Redesigning a nanobody against a molybdopterin synthase sulfur carrier subunit, mutant by mutant

The chemical problem here is a mixed surface. The target, a molybdopterin synthase sulfur carrier subunit from Planctomycetaceae, offers a greasy patch with aromatic rings, bordered by polar and charged residues. A binder has to cover the first without leaving the second unsatisfied. The binder is a nanobody, and its residues are numbered by simple count along the chain. Everything below, structures and outcomes alike, was computed by a structure prediction model, and none of it has been tested at the bench.

Target sequence: MKVHLTLFAAAQELAGAKTIELDFEQEQINLHELRSALTEKFPAMSALAPHLLFAAGTDYLPPESIITDGDQLVCFPPVSGG
Starting nanobody: QVQLQESGGGLVQAGGSLRLSCAASGSTSSIFGMGWYRQAPGKEREQVAGISYDDGTKYADSVKGRFTISRDNDTVYLQMNSLKPEDTAVYYCAANTDFDRLKSGEYDYWGQGTQVTVSS

The predicted pose of the binder on its target:
Amino acid sequence: MKVHLTLFAAAQELAGAKTIELDFEQEQINLHELRSALTEKFPAMSALAPHLLFAAGTDYLPPESIITDGDQLVCFPPVSGG
Amino acid sequence: QVQLQESGGGLVQAGGSLRLSCAASGSTSSIFGMGWYRQAPGKEREQVAGISYDDGTKYADSVKGRFTISRDNDTVYLQMNSLKPEDTAVYYCAANTDFDRLKSGEYDYWGQGTQVTVSS
């Protein structure tokens, strides 16, 4: 299956791209598997990946979320709100 | 930091058209959405249009069907057609770098503004 990520802030900078596509052999994955794939593809994200936030549209994904083929997600580090 | 620069304002007769541009620079990788606000003398600032990272758009009721917001990378445009004297205002570009504020349309960076004057 394929997952499309739009990256912001440090996630974008460390990946060197605004958008990426990740391929998985499974039909469904969880957020732990997604974080692991990001670290594997972008080793520079190793320190950031555990803290990354994920959302679909304007809604955060809860920790137990299941991701399926063609999902379009956003990914960014926690913002210091002040 | 994000910097926003508006352009395209001016004087136009009623019924005419203008196209505003807003170029973002600086930490643009942190921008989740951009929009246009306007403020007429003696009135409160009001949102005119907004566009988010996924190209979702929203408009004030007073401009629906006449104004169109669009985005090309870090530049946002406002196409203003069928202009009326009541559209006379300073138009401000705004950007949001806080994901939690996307739904509410709140913005944390602002341009200096560009004057639009519509004469009858």
């Amino acid at each position: 299956m394929k997952v499309h990520l739009t990256l912001f802030a440090a996630a974008q900078e460390l990946a060197g791209a605004k958008t990426i596509e990740l391929d998985f052999e499974q039909e469904q994955i969880n957020l732990h598997e997604l974080r692991s794939a990001l670290t594997e593809k972008f080793p520079a994200m190793s320190a950031l990946a555990p803290h990354l936030l994920f959302a679909a549209g304007t809604d955060y994904l809860p920790p137990e979320s299941i991701i399926t083929d063609g999902d379009q997600l956003v990914c960014f580090p926690p913002v210091s709100g002040g | 930091q994000v910097q926003l620069q508006e352009s395209g304002g001016g004087l136009v007769q009623a019924g005419g058209s203008l196209r505003l541009s807003c170029a973002a620079s600086g930490s643009t990788s942190s921008i989740f959405g951009m929009g246009w606000y306007r403020q007429a003398p003696g009135k409160e600032r009001e949102q005119v249009a907004g566009i988010s990272y996924d190209d979702g758009t929203k408009y004030a009721d007073s401009v629906k069907g006449r104004f169109t917001i669009s985005r090309d990378n870090d530049t946002v445009y406002l196409q203003m057609n069928s202009l009326k004297p009541e559209d006379t205002a300073v138009y401000y570009c705004a950007a949001n770098t806080d994901f939690d504020r996307l739904k509410s349309g709140e913005y944390d960076y602002w341009g200096q503004g560009t004057q639009v004057t519509v004469s009858s």

On the target, the greasy part is Phe8, Ala55, Val74 and Phe76, with Gln12, Glu13, Lys18, Thr58, Asp59 and Tyr60 around it. In the starting model, the nanobody's CDR1 placed Ser29 by Ala9, Gln12 and Glu13, and Phe32 on Phe8 and Phe76. Tyr53 in CDR2 covered Phe8 and Val74, while CDR3 supplied Phe99, Asp100, Leu102 and Lys103 around Thr58, Asp59 and Tyr60. Each mutant was built on the parent sequence, meaning the best design so far, and replaced it only if predicted to be better.

Tyr53Ser+Phe99Leu changed two binder aromatics. Tyr53 had covered target Phe8 and Val74 and hydrogen-bonded to the backbone of Gly57; Phe99 had sat among Ala55, Thr58, Tyr60, Val74 and Phe76. Relative to the parent sequence, the pair was predicted to strongly disfavor complex formation with the target. The model no longer settled on a reliable placement. Losing two aromatic rings at once probably cost too much greasy contact, though the pair can't say which loss mattered more.

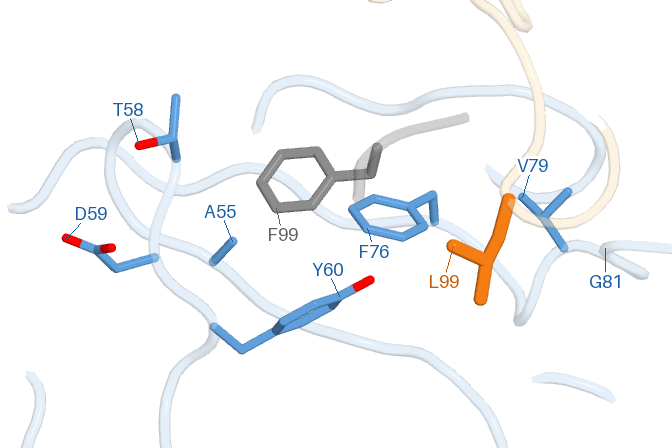
Phe99Leu laid onto the earlier design's pose, with the old side chain gray, the new one orange and target residues Ala55, Thr58, Asp59, Tyr60, Phe76, Val79 and Gly81 blue. Dashes in these pictures mark polar contacts in a single prediction; only those that persist from model to model count as bonds in the text.

Phe99Ile tested that CDR3 position alone, against the same five target neighbors. Phe99Ile against the target: predicted unfavorable, by a wide margin. Again there was no trustworthy pose. Isoleucine is greasy but has no ring, so the likely problem is that this pocket needs a flat aromatic and not just any oily side chain.

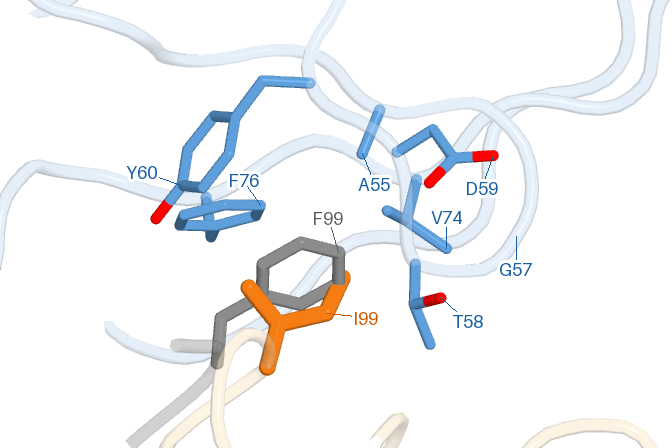
Phe99Ile, with target residues Ala55, Gly57, Thr58, Asp59, Tyr60, Val74 and Phe76.

Phe32Leu+Tyr53Ile moved to the CDR1 and CDR2 side. Phe32 had rested on target Phe8 and Phe76, and Tyr53 on Phe8 and Val74 with its hydrogen bond to the Gly57 backbone. Now, when it came to this pair, predicted binding to the target got much worse. The binding mode became uncertain. Both replacements are greasy but not aromatic, which may suit the target's phenylalanines poorly; the two effects can't be separated.

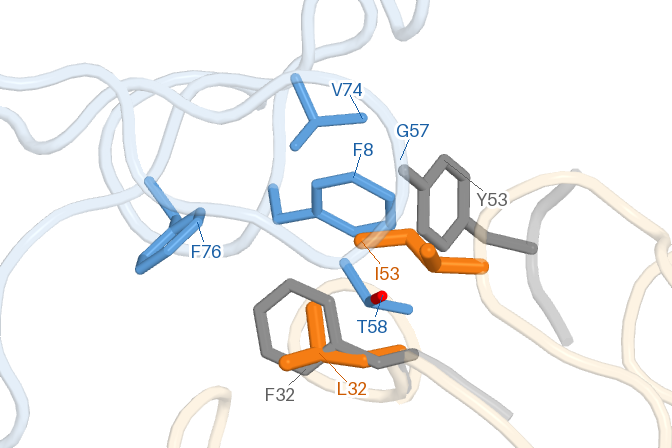
Tyr53Ile and Phe32Leu, with target residues Phe8, Gly57, Thr58, Val74 and Phe76.

Phe32Trp+Asp98Ser enlarged the CDR1 ring that touched Phe8 and Phe76, and removed a CDR3 charge that had no steady contact with the target. Relative to the parent sequence, the double mutant was predicted to favor complex formation with the target, so both mutations were carried forward. Trp32 reached Val74 as well as Phe8 and Phe76, while Ser98 still touched nothing. Ser29 also came to rest on Ala9, but Tyr53 lost its hydrogen bond to Gly57 and Phe99 lost Val74. The larger aromatic surface is a plausible reason, with any share from Ser98 unknown.

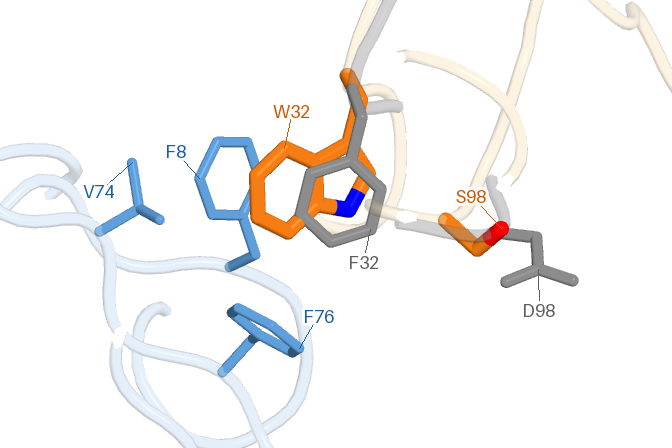
Phe32Trp and Asp98Ser, with target residues Phe8, Val74 and Phe76.

Ser29Lys+Ile31His altered two CDR1 neighbors. Ser29 had a backbone-to-backbone hydrogen bond with target Ala9, contacts with Ala9 and Gln12, and a side-chain hydrogen bond to Glu13. Ile31 only grazed Phe8. This pair against the target: predicted strongly unfavorable. No dependable pose emerged, so the contacts can't say which mutation did the harm.

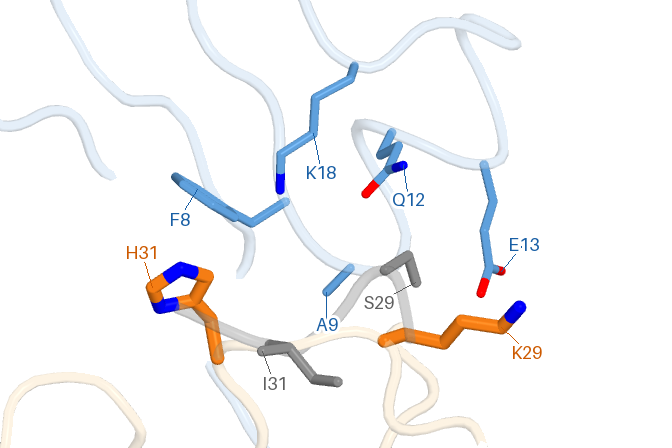
Ser29Lys and Ile31His, with target residues Phe8, Ala9, Gln12, Glu13 and Lys18.

Ser29Lys by itself put the same lysine in place of the same small serine, leaving Ile31 alone. Now, with the single mutation, predicted binding to the target still got much worse. This time the model kept the backbone hydrogen bond with Ala9, and Lys29 lay against Gln12 and Glu13. The serine's hydrogen bond to Glu13 was gone, as was a salt bridge between binder Asp74 and target Lys18. A long, charged side chain may simply fit badly in a spot that held a small one, but these contacts don't fully explain so large a drop.

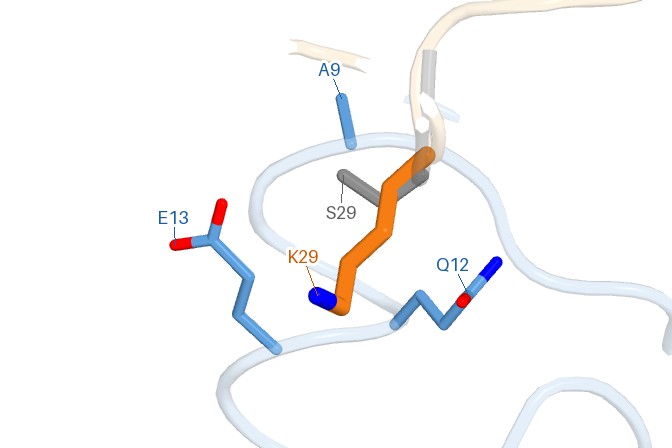
Ser29Lys, with target residues Ala9, Gln12 and Glu13.

Ser29Leu+Tyr53Arg replaced the same serine with a greasy residue, and Tyr53, by now resting on target Thr6, Phe8 and Val74, with a charged one. Relative to the parent sequence, the pair was predicted to strongly disfavor complex formation with the target. The complex had no clear binding mode. Arginine's charge is a poor match for Phe8 and Val74, and leucine can't hydrogen-bond to Glu13 through its side chain; either could have contributed.

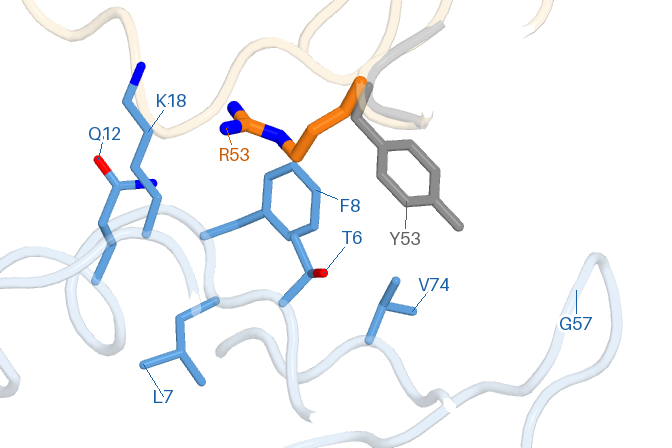
Tyr53Arg laid onto the earlier design's pose, with target residues Thr6, Leu7, Phe8, Gln12, Lys18, Gly57 and Val74.

Trp32Phe returned the CDR1 ring to its original size, with Ser98 kept. Trp32 had been covering Phe8, Val74 and Phe76. Trp32Phe against the target: predicted unfavorable. Phe32 kept Phe8 and Phe76 but not Val74. Tyr53 regained its hydrogen bond to the Gly57 backbone and gave up Thr6, which evidently didn't compensate in the model. Since only one residue changed, this supports tryptophan itself as useful here, probably through its larger greasy surface.

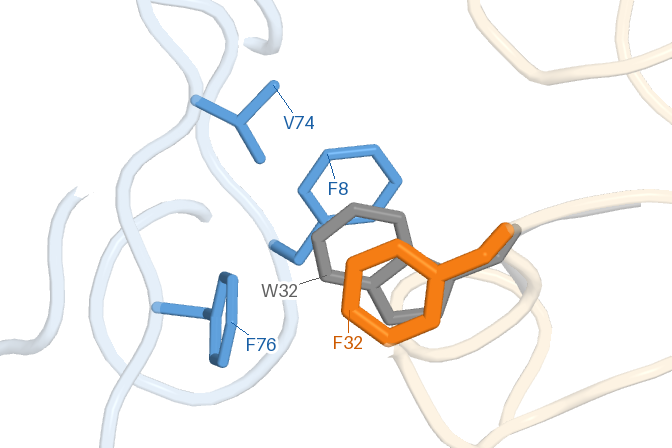
Trp32Phe, with target residues Phe8, Val74 and Phe76.

Ser30Thr+Lys103Arg made two conservative swaps. Ser30 in CDR1 had only brushed target Ala9, while Lys103 in CDR3 touched Thr58 and hydrogen-bonded to its backbone. Now, when it came to this pair, predicted binding to the target got better, and both mutations joined the parent sequence. Thr30 settled against Ala9 with its extra methyl group, and Arg103 kept its hold on Thr58 while adding contact with Tyr60. More contact at both places is a reasonable explanation, but the credit can't be divided.

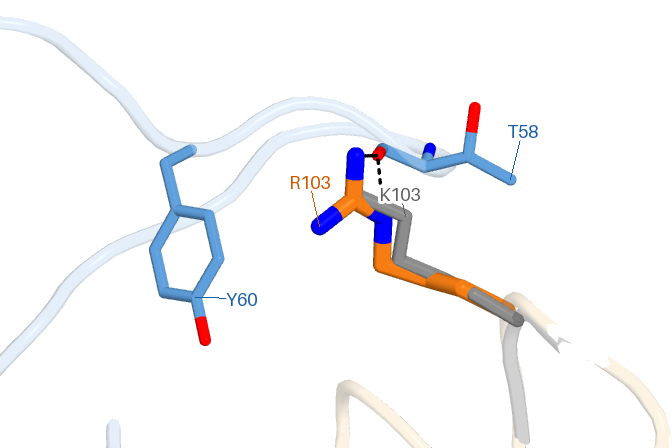
Lys103Arg, with target residues Thr58 and Tyr60.

Leu102Phe changed a CDR3 residue that touched Thr58 in the starting model but had no steady target contact in the current parent. Relative to the parent sequence, this single mutation was predicted to favor complex formation with the target, and it was carried forward. Phe102 made no steady contact either. The interface therefore doesn't explain the gain; an effect on the loop's own shape is possible but unproven.

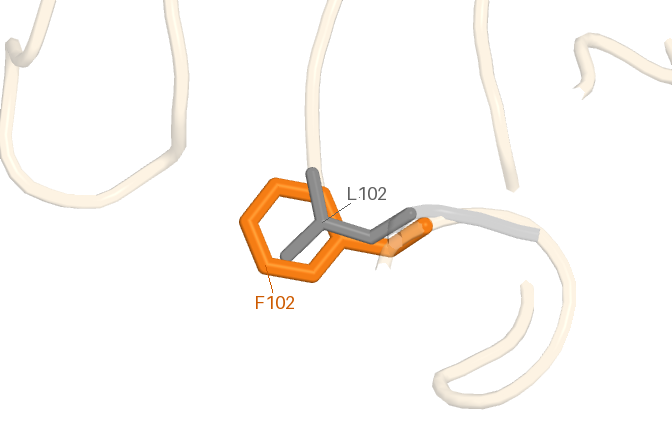
Leu102Phe, where no target residue lies close enough to be drawn.

Trp32Phe+Arg103Ser trimmed both ends of the interface. Trp32 covered Phe8, Val74 and Phe76; Arg103 touched Thr58 and Tyr60 and hydrogen-bonded to the Thr58 backbone. This pair against the target: predicted unfavorable. Phe32 lost Val74, Ser103 kept only Thr58, and Ser29 no longer rested on Ala9, although Phe99 picked up Asp59 and Val74. The smaller ring probably contributed, as it had alone; the serine's share is unclear.

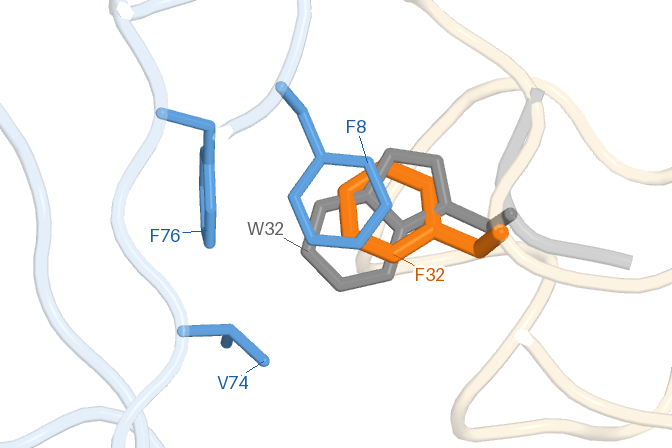
Trp32Phe, with target residues Phe8, Val74 and Phe76.

Phe99Tyr+Arg103Trp kept an aromatic at 99, where phenylalanine touched Ala55, Thr58, Tyr60 and Phe76, and swapped the arginine that held Thr58 and Tyr60 for a bulky ring. Now, for this pair, predicted binding to the target got worse, though a confident pose survived. Tyr99 kept all four neighbors and added hydrogen bonds to the backbone of Gly57, Thr58 and Asp59. Trp103 touched Gly57 and Thr58 and hydrogen-bonded to the Gly57 backbone, but lost Tyr60. The added hydrogen bonds make the decline hard to explain from contacts alone.

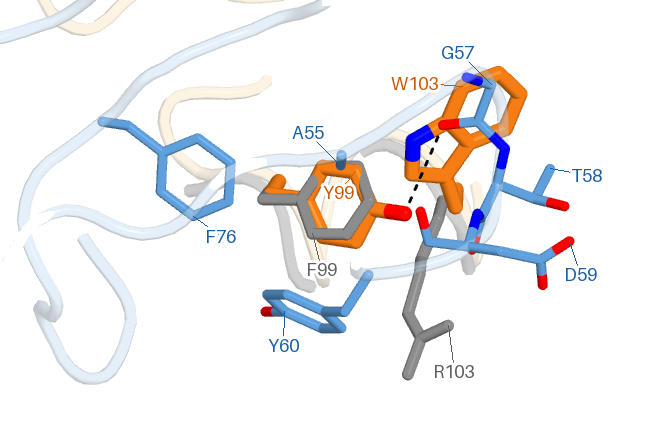
Phe99Tyr and Arg103Trp, with target residues Ala55, Gly57, Thr58, Asp59, Tyr60 and Phe76.

Ser29Gln+Arg103Ala paired a longer polar side chain at the Ala9, Gln12 and Glu13 site with removal of the arginine at Thr58 and Tyr60. Relative to the parent sequence, the pair was predicted to strongly disfavor complex formation with the target. The nanobody moved to a different pose, in which neither Gln29 nor Ala103 had steady target contact. Alanine can't replace arginine's polar contacts, but the shift can't be pinned on either mutation.

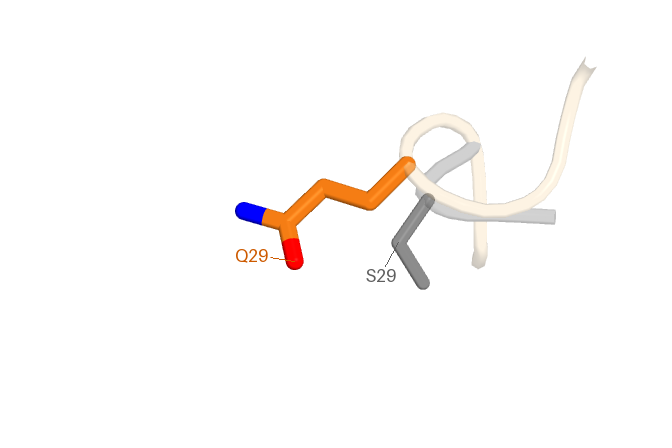
Ser29Gln, with the old binder laid onto the new pose and no target residue close enough to be drawn.

Phe99Ile+Asp100Ser returned to the heart of CDR3. Phe99 sat on Ala55, Thr58, Tyr60 and Phe76, while Asp100 hydrogen-bonded to Tyr60 and lay against it. This pair against the target: predicted unfavorable, and heavily so. No credible placement remained. Isoleucine alone had already done comparable damage in an earlier parent, so the role of Asp100 stays open.

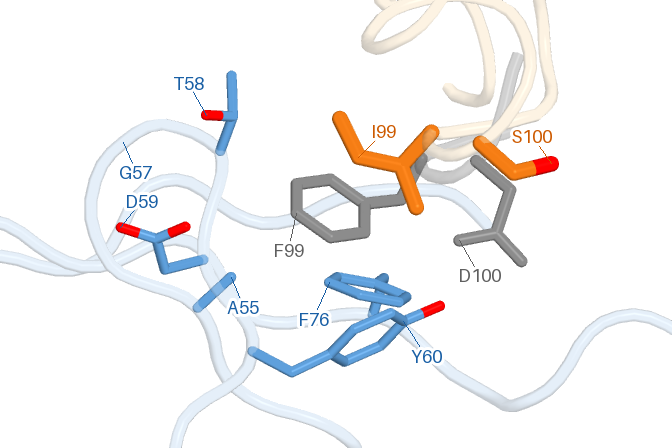
Phe99Ile and Asp100Ser laid onto the earlier design's pose, with target residues Ala55, Gly57, Thr58, Asp59, Tyr60 and Phe76.

Phe99His kept a ring at that position but made it smaller and more polar, facing the same four target residues. Now, with histidine there, predicted binding to the target got much worse. The model gave no firm pose. A polar ring is likely a poor partner for Ala55 and Phe76, so aromaticity alone doesn't seem to be enough.

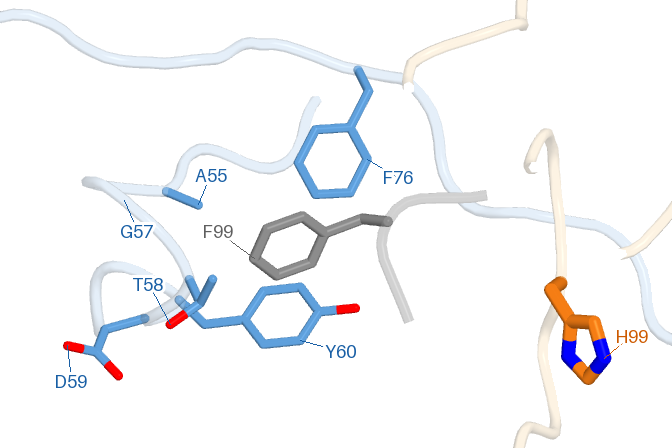
Phe99His laid onto the earlier design's pose, with target residues Ala55, Gly57, Thr58, Asp59, Tyr60 and Phe76.

Ile31Leu+Phe99Asp combined a mild swap at CDR1, where Ile31 just grazed Phe8, with a negative charge in place of Phe99 and its contacts with Ala55, Thr58, Tyr60 and Phe76. Relative to the parent sequence, the pair was predicted to strongly disfavor complex formation with the target. The placement was again unreliable. A charge facing a greasy pocket is the likelier culprit, but leucine was not tested separately.

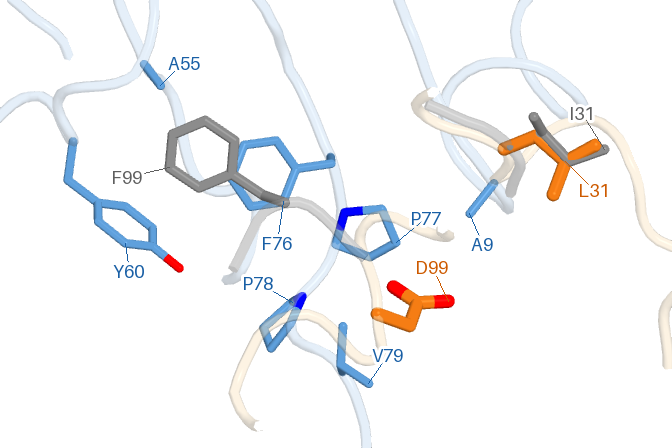
Phe99Asp and Ile31Leu laid onto the earlier design's pose, with target residues Ala9, Ala55, Tyr60, Phe76, Pro77, Pro78 and Val79.

Ser29Asp+Tyr53Met put an acid where serine had met Ala9, Gln12 and Glu13, and a flexible greasy chain where Tyr53 had covered Thr6, Phe8 and Val74. This pair against the target: predicted strongly unfavorable. The model couldn't commit to a pose. Aspartate would probably be repelled by Glu13, and methionine lacks the tyrosine's ring; their shares are unresolved.

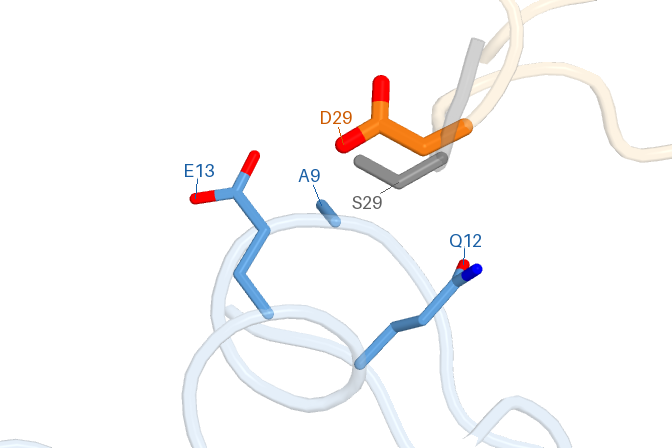
Ser29Asp, with target residues Ala9, Gln12 and Glu13.

Trp32Phe+Arg101Gly shrank the ring on Phe8, Val74 and Phe76 and removed a CDR3 arginine that had no steady target contact. Now, for this pair, predicted binding to the target got worse. Phe32 again missed Val74, Ser29 no longer rested on Ala9, and Gly101 touched nothing. The smaller ring is a sufficient explanation, so nothing can be concluded about Arg101.

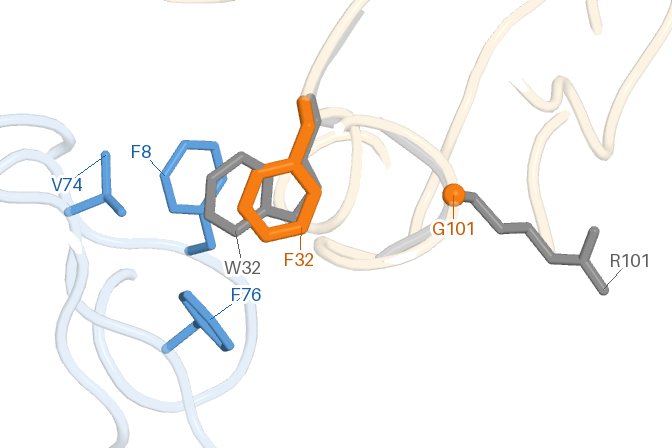
Trp32Phe and Arg101Gly, with target residues Phe8, Val74 and Phe76.

That was the last mutant. The best design was therefore the Leu102Phe parent, which carries Ser30Thr, Phe32Trp, Asp98Ser, Leu102Phe and Lys103Arg, and is predicted to be far better than the starting nanobody.

Final nanobody: QVQLQESGGGLVQAGGSLRLSCAASGSTSTIWGMGWYRQAPGKEREQVAGISYDDGTKYADSVKGRFTISRDNDTVYLQMNSLKPEDTAVYYCAANTSFDRFRSGEYDYWGQGTQVTVSS

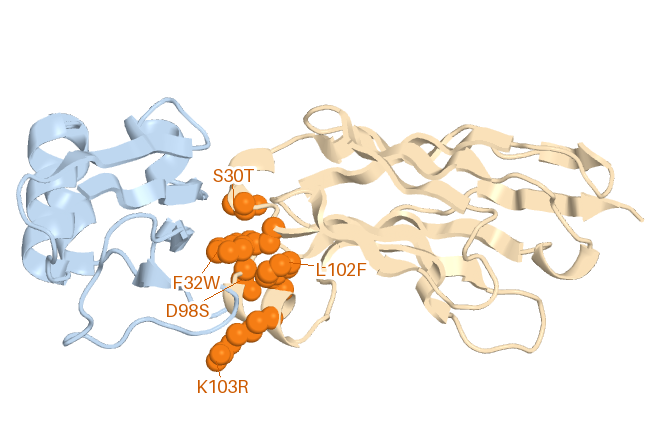
The whole final complex, with the target pale blue, the binder pale orange and the side chains that differ from the start shown as orange spheres.

So what does this target want from a binder? The predictions favor phenylalanine at 99, against Ala55, Thr58, Tyr60 and Phe76. Isoleucine and histidine each failed there alone, and leucine and aspartate failed in pairs. Tyrosine kept the pose but came with Arg103Trp, so it remains unsettled. At 32, they favor a large aromatic on Phe8, Val74 and Phe76, with tryptophan ahead of phenylalanine.

At 29, a small serine beside Ala9, Gln12 and Glu13 looks best. Lysine was harmful alone, and leucine, glutamine and aspartate did badly in pairs. Tyr53 is worth keeping on Phe8 and Val74, since every pair that replaced it fell sharply, though it was never tested alone. Arginine at 103, reaching Thr58 and Tyr60, and threonine at 30, against Ala9, look helpful but arrived together. Asp100 keeps a hydrogen bond to Tyr60, with its importance untested in isolation. Phe102 is favored for reasons the contacts don't show.

What to avoid, on these predictions, is charge or lost aromatic surface over the greasy patch, and bulk at position 29.